A binder at this site had to cover a helical surface of valine, isoleucine, methionine, leucine and tyrosine while accommodating the lysines and aspartates among them. The target was a DUF4760 domain-containing protein from Streptomyces, and the binder a nanobody, numbered sequentially along its chain. All structures and binding outcomes here were computed from modeled complexes, not measured.

Target: MKRDIRRVSLFYDDVGKLVAHGVVEESLIIGSYGLNIVNMWDVLAPYIYKERILTTKAMLYFEDLAARAKARPMESVHAH

Starting nanobody: EVQLVESGGGLVQAGGSLRLSCVASGINIEDELMAWYRQPPGNERDWVATIYDDDKHYADSVKGRFTVSRDNAKNTLYLQMNSLEPEDTATYYCWDLFNQIWGQGTLVTVSS

Computed backbone of the complex, before any changes:
């Protein structure tokens, strides 16, 4: 995976870690960034799956964060 | 001062073809991860295709029918759409991931 894509993916994975462990409120993150998180996952997922051939658990928190964003109704979060 | 401008949309019959263009300024698209999205009327924006270096990726719904490409000399991104279906009716947007910039969109209407 190219370094620029890895850096962007790691940012979302770190945010996903904070959300998954309750360090930040999920609704605050999804409300501010939910549409962008979904868009970023859609574009980056093919590169992440390719990385998982070598690193089987790469970007699990980013994947979890995207799943959370997809599950929330737009009525209950702010669109950006 | 980064700008993306889409063109090439219009009305086409089912089974037909269109080529969309996205002209970029303020960036060199050769260095960017570029993508096409579409927004059907009354629906959310959906990912269509991505190009980065030599890598191209497509949504399952368009594989085999759509081709993304670019002309680095013209700083222009393309989407060739073949075998169009009424379900392809949408406003199509180009997007630059690293700069987080969207174009204004171009409307494609596919009639039966």
């Amino acid at each position: 995976m190219k370094r620029d894509i890895r850096r962007v993916s790691l940012f979302y994975d770190d945010v996903g870690k904070l959300v998954a462990h309750g360090v930040v409120e999920e609704s605050l993150i999804i409300g501010s960034y939910g549409l962008n998180i979904v868009n970023m996952w859609d574009v980056l997922a093919p590169y992440i799956y390719k990385e998982r051939i070598l690193t089987t658990k790469a970007m699990l928190y980013f994947e979890d964060l995207a799943a959370r964003a997809k599950a929330r109704p737009m009525e209950s979060v702010h669109a950006h | 001062e980064v700008q993306l401008v889409e063109s090439g949309g219009g009305l086409v019959q089912a089974g037909g073809s269109l080529r969309l263009s996205c002209v970029a300024s303020g960036i060199n698209i050769e260095d960017e991860l570029m993508a096409w999205y579409r927004q059907p009327p009354g629906n959310e924006r959906d990912w269509v295709a991505t190009i980065y270096d030599d890598d191209k990726h497509y949504a399952d719904s368009v594989k085999g029918r759509f081709t993304v490409s670019r002309d680095n000399a013209k700083n222009t991104l393309y989407l060739q759409m073949n075998s169009l279906e009424p379900e392809d009716t949408a406003t199509y947007y180009c997007w630059d991931l690293f700069n987080q910039i969207w174009g204004q969109g171009t409307l494609v209407t596919v009639s039966s």

At the start, the binder's CDR2 lay against target K2, I5, P46 and Y47, while CDR3 reached target D4, N36, M40, V43 and L44. Framework Y37 hydrogen-bonded to the backbone of target N39, and framework W47 rested on target D42.

In round one, L33I+Y52S+D55Y was predicted to bind far worse than the starting design. Binder L33 had touched target I5 and V43, Y52 had covered target K2, I5 and Y47, and D55 had leaned on that same tyrosine. The variant could not be placed reliably, perhaps because serine left much of the old ring's space empty.

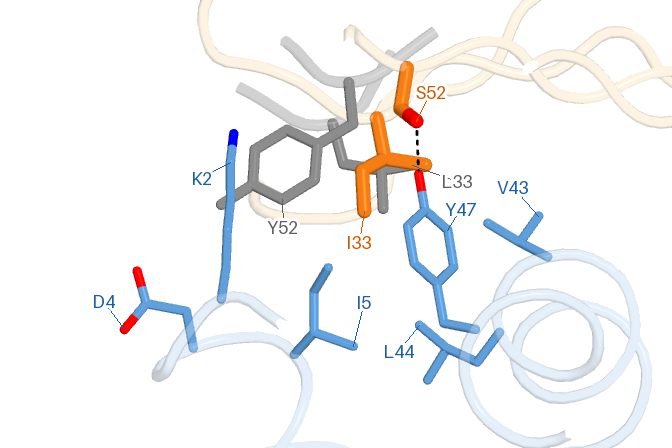
L33I and Y52S near target I5, V43 and Y47, with old side chains gray, new ones orange and target residues blue. Here and below, any dashes link polar atoms that lie close in one sampled model; the text follows the consensus of the predictions, so the two can differ.

Our model estimated that L33I+F98Y diminished binding in round two. Binder I33 kept target I5 but lost V43, and Y98 in CDR3 had no lasting contact where phenylalanine had met target D4. Binder D53 also stopped packing against target K2. Even these conservative changes seemed to loosen the fit.

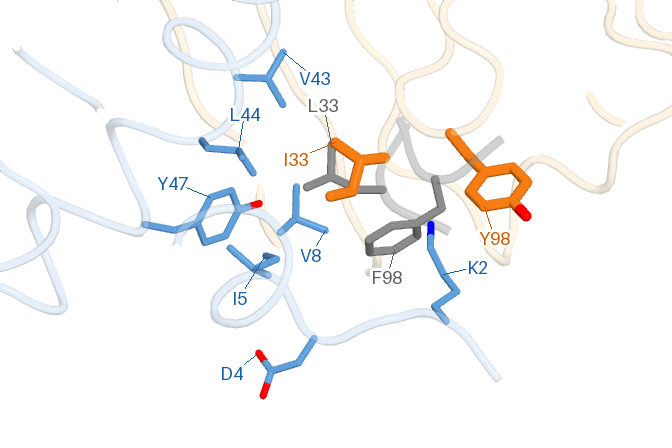
L33I and F98Y near target D4, I5 and V43.

The computed affinity of Y52R+D55E+F98Y, in round three, came out far behind the starting design, with no dependable complex. Arginine replaced the binder ring beside target K2 and I5, possibly bringing like charges together, though the other mutations could also have been responsible.

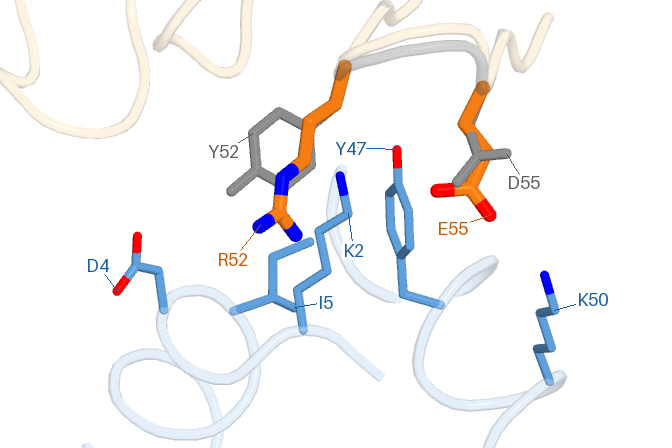
Y52R and D55E, overlaid on the earlier pose, near target K2, I5 and Y47.

Following L33F+T50E+D55F in round four, predicted affinity decreased sharply, and the binding mode was unresolved. Binder T50 in CDR2 had only grazed target V43 and Y47. A carboxylate there, with bulkier rings at binder 33 and 55, may have been hard to bury.

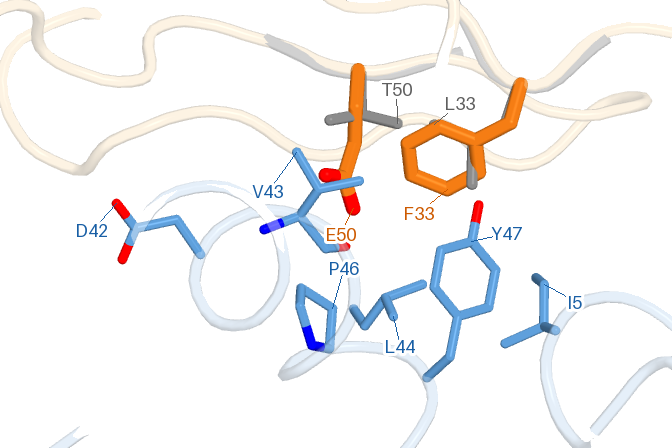
L33F and T50E, overlaid on the earlier pose, near target I5, V43 and Y47.

Round five's Y52I+H57I variant was expected to lose much of its affinity. No credible pose emerged. Binder Y52 and H57 had both packed on target Y47, with H57 also covering P46, and branched side chains probably substituted poorly for flat rings.

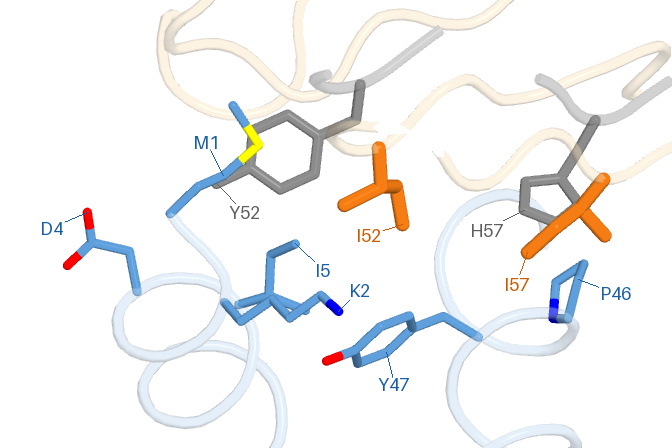
Y52I and H57I near target K2, I5, P46 and Y47.

As for T50A+D55S+F98W in round six, it bound better in the model and became the best design so far. The larger ring of binder W98 traded target D4 for R3 and V8. Binder S55 exchanged packing for hydrogen bonds, to target Y47 through a backbone group and to K50, while A50 stayed marginal. Binder D31 picked up target M1 and K2, although binder L33 and Y37 left target V43. The gain could not be assigned to one mutation.

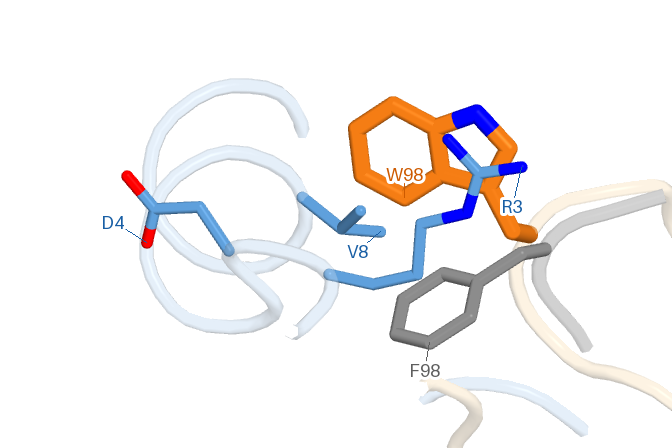
F98W near target R3, D4 and V8.

In round seven, S55D+H57F+Q100F was predicted to be far worse than the best design so far. It altered the binder's hydrogen-bonding partners for target K50 (S55) and N36 (Q100), along with the ring on target P46 and Y47. Without a trustworthy pose, the cause remained open.

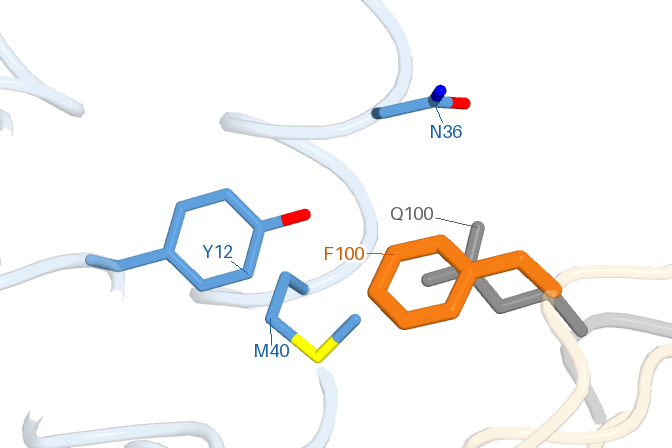
Q100F near target Y12, N36 and M40.

The model estimated that D31H+I51L+D53K, in round eight, greatly diminished binding, and it found no settled complex. Binder D31 in CDR1 had held target M1, K2 and R3, and D53 had formed a salt bridge with target K2, whereas I51 was peripheral. Removing two acids and facing lysine with lysine plausibly created repulsion.

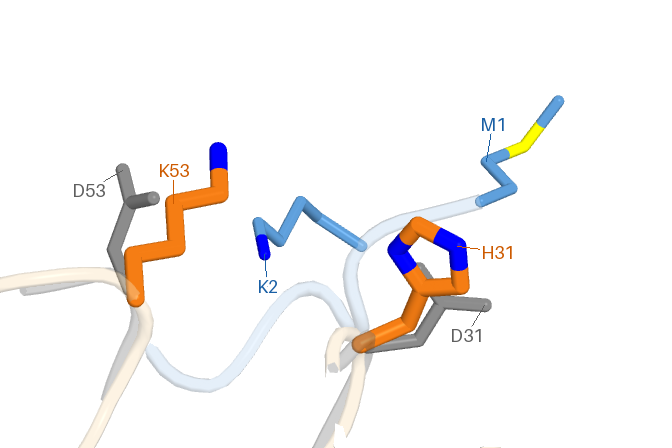
D31H and D53K, overlaid on the earlier pose, near target M1 and K2.

Round nine's I51T+S55T+W95F came out far behind in computed affinity, again without a reliable placement. Binder W95 in CDR3 had covered target M40 and V43, and a smaller ring may have underfilled that patch. The threonines might instead have disturbed CDR2 beside target Y47 and K50.

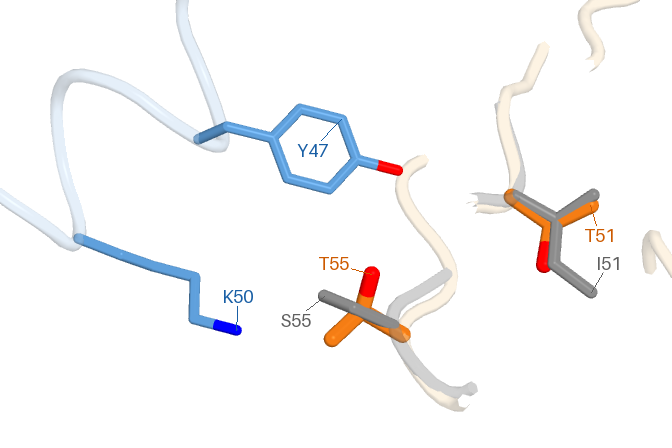
S55T and I51T, overlaid on the earlier pose, near target Y47 and K50.

With Y52F+H57F+Q100L in round ten, predicted affinity fell steeply and the pose became uncertain. Binder Y52 had hydrogen-bonded to the backbone of target R3, and Q100 to target N36. All three substitutions removed polar side-chain groups, which may have cost more than the added hydrophobicity returned.

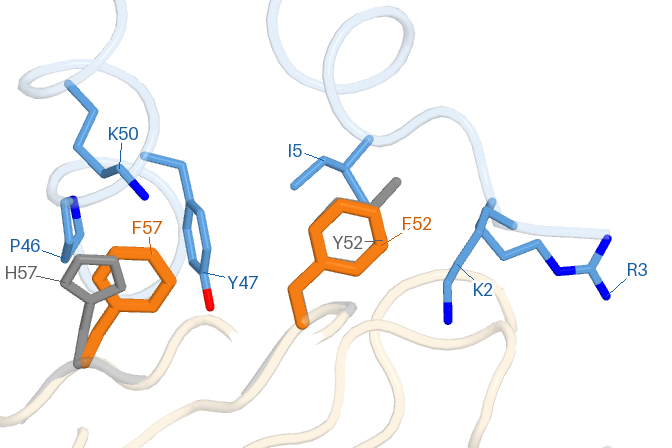
Y52F and H57F, overlaid on the earlier pose, near target R3, I5, P46 and Y47.

The A50T+H57F variant of round eleven was expected to lose affinity. Binder F57 kept target P46 and Y47 and added K50, but binder S55 lost its hydrogen bond to that lysine. Binder T50 stayed marginal. Target V43 regained binder L33 and Y37 but lost W47, and L33 left target Y47. These exchanges did not clearly explain the decline.

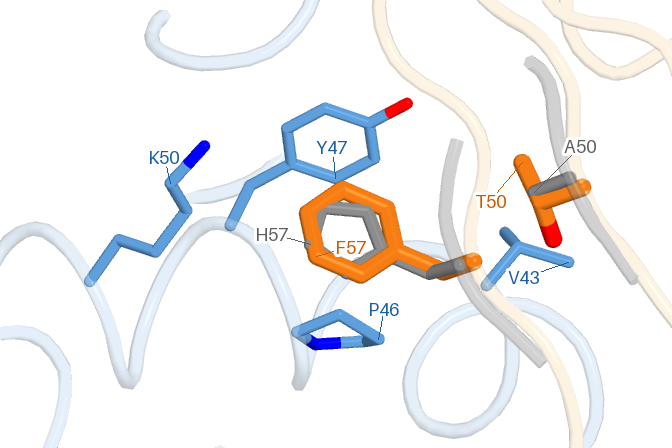
H57F and A50T near target V43, P46, Y47 and K50.

Round twelve's S55D+H57F+L97A bound better in the model and became the best design so far. The pose shifted. Binder L97 in CDR3 had touched target I5, M40 and L44, while A97 kept only M40. Binder D55 now formed a salt bridge with target K2 and both packed against and hydrogen-bonded to Y47, while F57 covered target P46 and Y47. Binder Y37 gained a hydrogen bond to target D42 and L33 recovered target V43, but D31 let go of target M1 and K2.

This variant differed from round seven's only in having A97 and keeping Q100. Since H57F had previously appeared only in losing combinations, the smaller side chain may have allowed a seating that suited it.

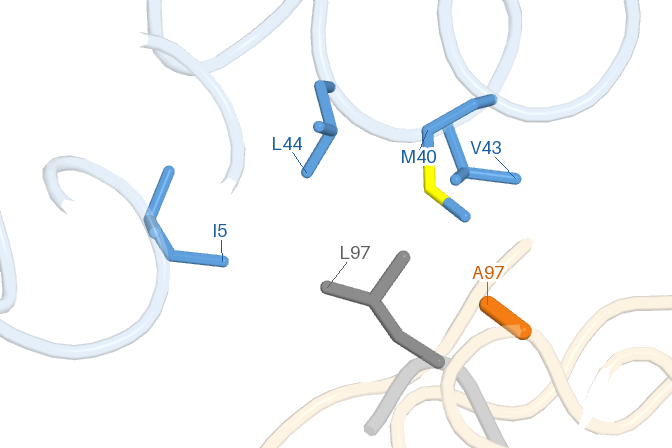
L97A near target I5, M40, V43 and L44.

In round thirteen, A50T+Q100F was predicted to be better and became the best design so far. Binder F100 gave up glutamine's hydrogen bonds to target Y12 and N36 but kept packing on N36 and M40, where a ring could bury more surface. Binder T50 touched target V43 more lightly than alanine had, and F57 gained target K50. Both mutations had appeared in losing variants, so their value apparently depended on context, perhaps the shifted pose.

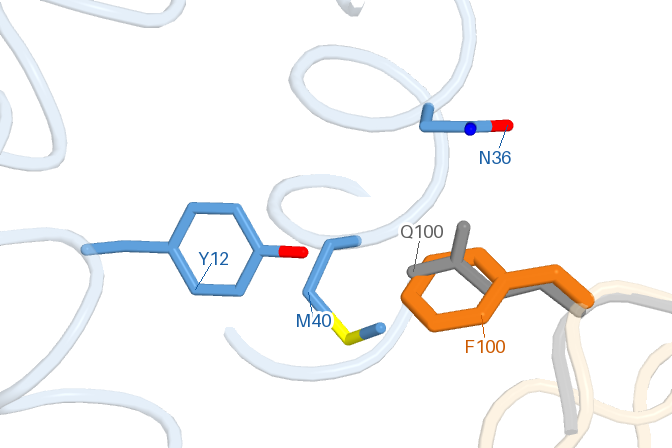
Q100F near target Y12, N36 and M40.

Our model estimated that T50D+F57Y+F100M diminished binding in round fourteen. Binder Y57 added a hydrogen bond to target K50, M100 retained target N36 and M40, and W98 reached target L44. However, binder D50 pressed a charge against nonpolar target V43, a likely desolvation cost. Binder Y37 also lost its packing on target D42, and D55 its hydrogen bond to target Y47.

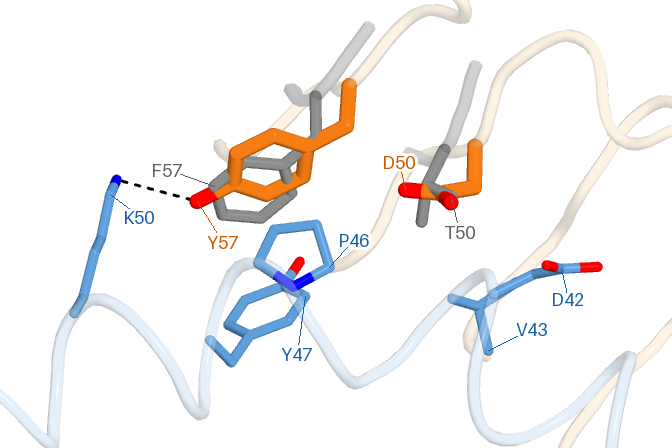
F57Y and T50D near target V43, P46, Y47 and K50.

The computed affinity of Y52T+D55G+F57H, in round fifteen, came out far behind, with no convincing complex. Binder Y52 had packed on target K2 and I5 and hydrogen-bonded to D4, D55 had paired with target K2, and F57 had spanned target P46, Y47 and K50. Shrinking all three probably stripped away much of CDR2's grip.

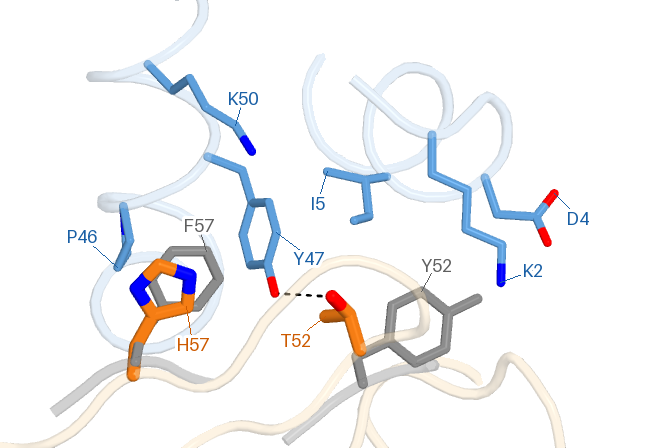
Y52T and F57H near target K2, D4, P46 and Y47.

Following L33Y+T50Y+F57N in round sixteen, predicted affinity decreased greatly, leaving no reliable pose. Tyrosines at binder 33 and 50 may have crowded target V43, while asparagine removed the ring lying over target P46 and Y47.

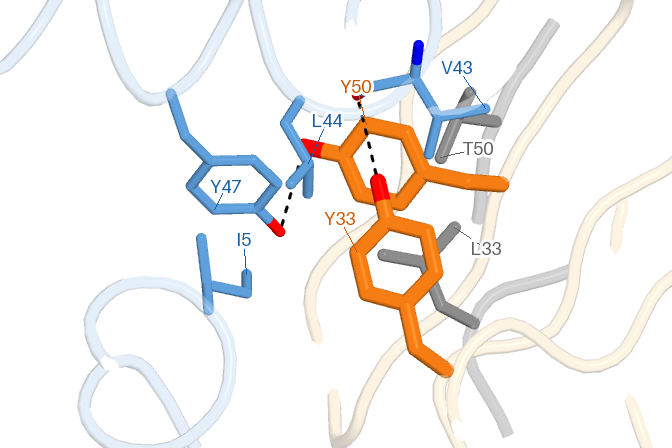
L33Y and T50Y near target I5, V43 and Y47.

The best design overall was round thirteen's, predicted to bind far better than the start, with a confidently modeled interface. Binder positions 50 and 55 had returned to their original residues, leaving H57F+L97A+F98W+Q100F.

Final nanobody: EVQLVESGGGLVQAGGSLRLSCVASGINIEDELMAWYRQPPGNERDWVATIYDDDKFYADSVKGRFTVSRDNAKNTLYLQMNSLEPEDTATYYCWDAWNFIWGQGTLVTVSS

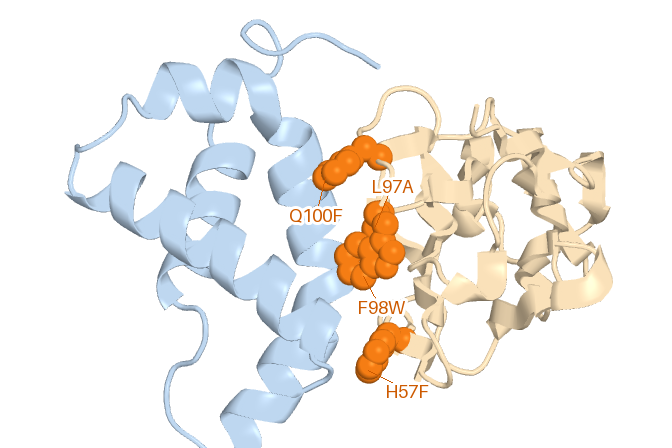
The final complex, with the target pale blue, the binder pale orange and side chains differing from the start as orange spheres.

For this target, the predictions favored aromatic side chains spread across the helices: binder W95 on target N39, M40 and V43, W98 on target I5 and V8, F100 on target N36 and M40, and F57 on target P46, Y47 and K50. The last two succeeded only alongside a small alanine at binder 97. They also favored keeping binder Y52 against target K2, D4 and I5, acids at binder 53 and 55 beside target K2, and leucine at binder 33 on target V43. Framework Y37, W47 and W102 covered target N39, D42 and P46, though they were never varied.

The predictions disfavored charge or bulk at binder 50, where threonine or alanine sufficed, positive charge near target K2, and every tested replacement of binder L33, Y52 or W95. Because the mutations always came in groups, these preferences were inferences about combinations, and a side chain that failed in one setting could still suit another.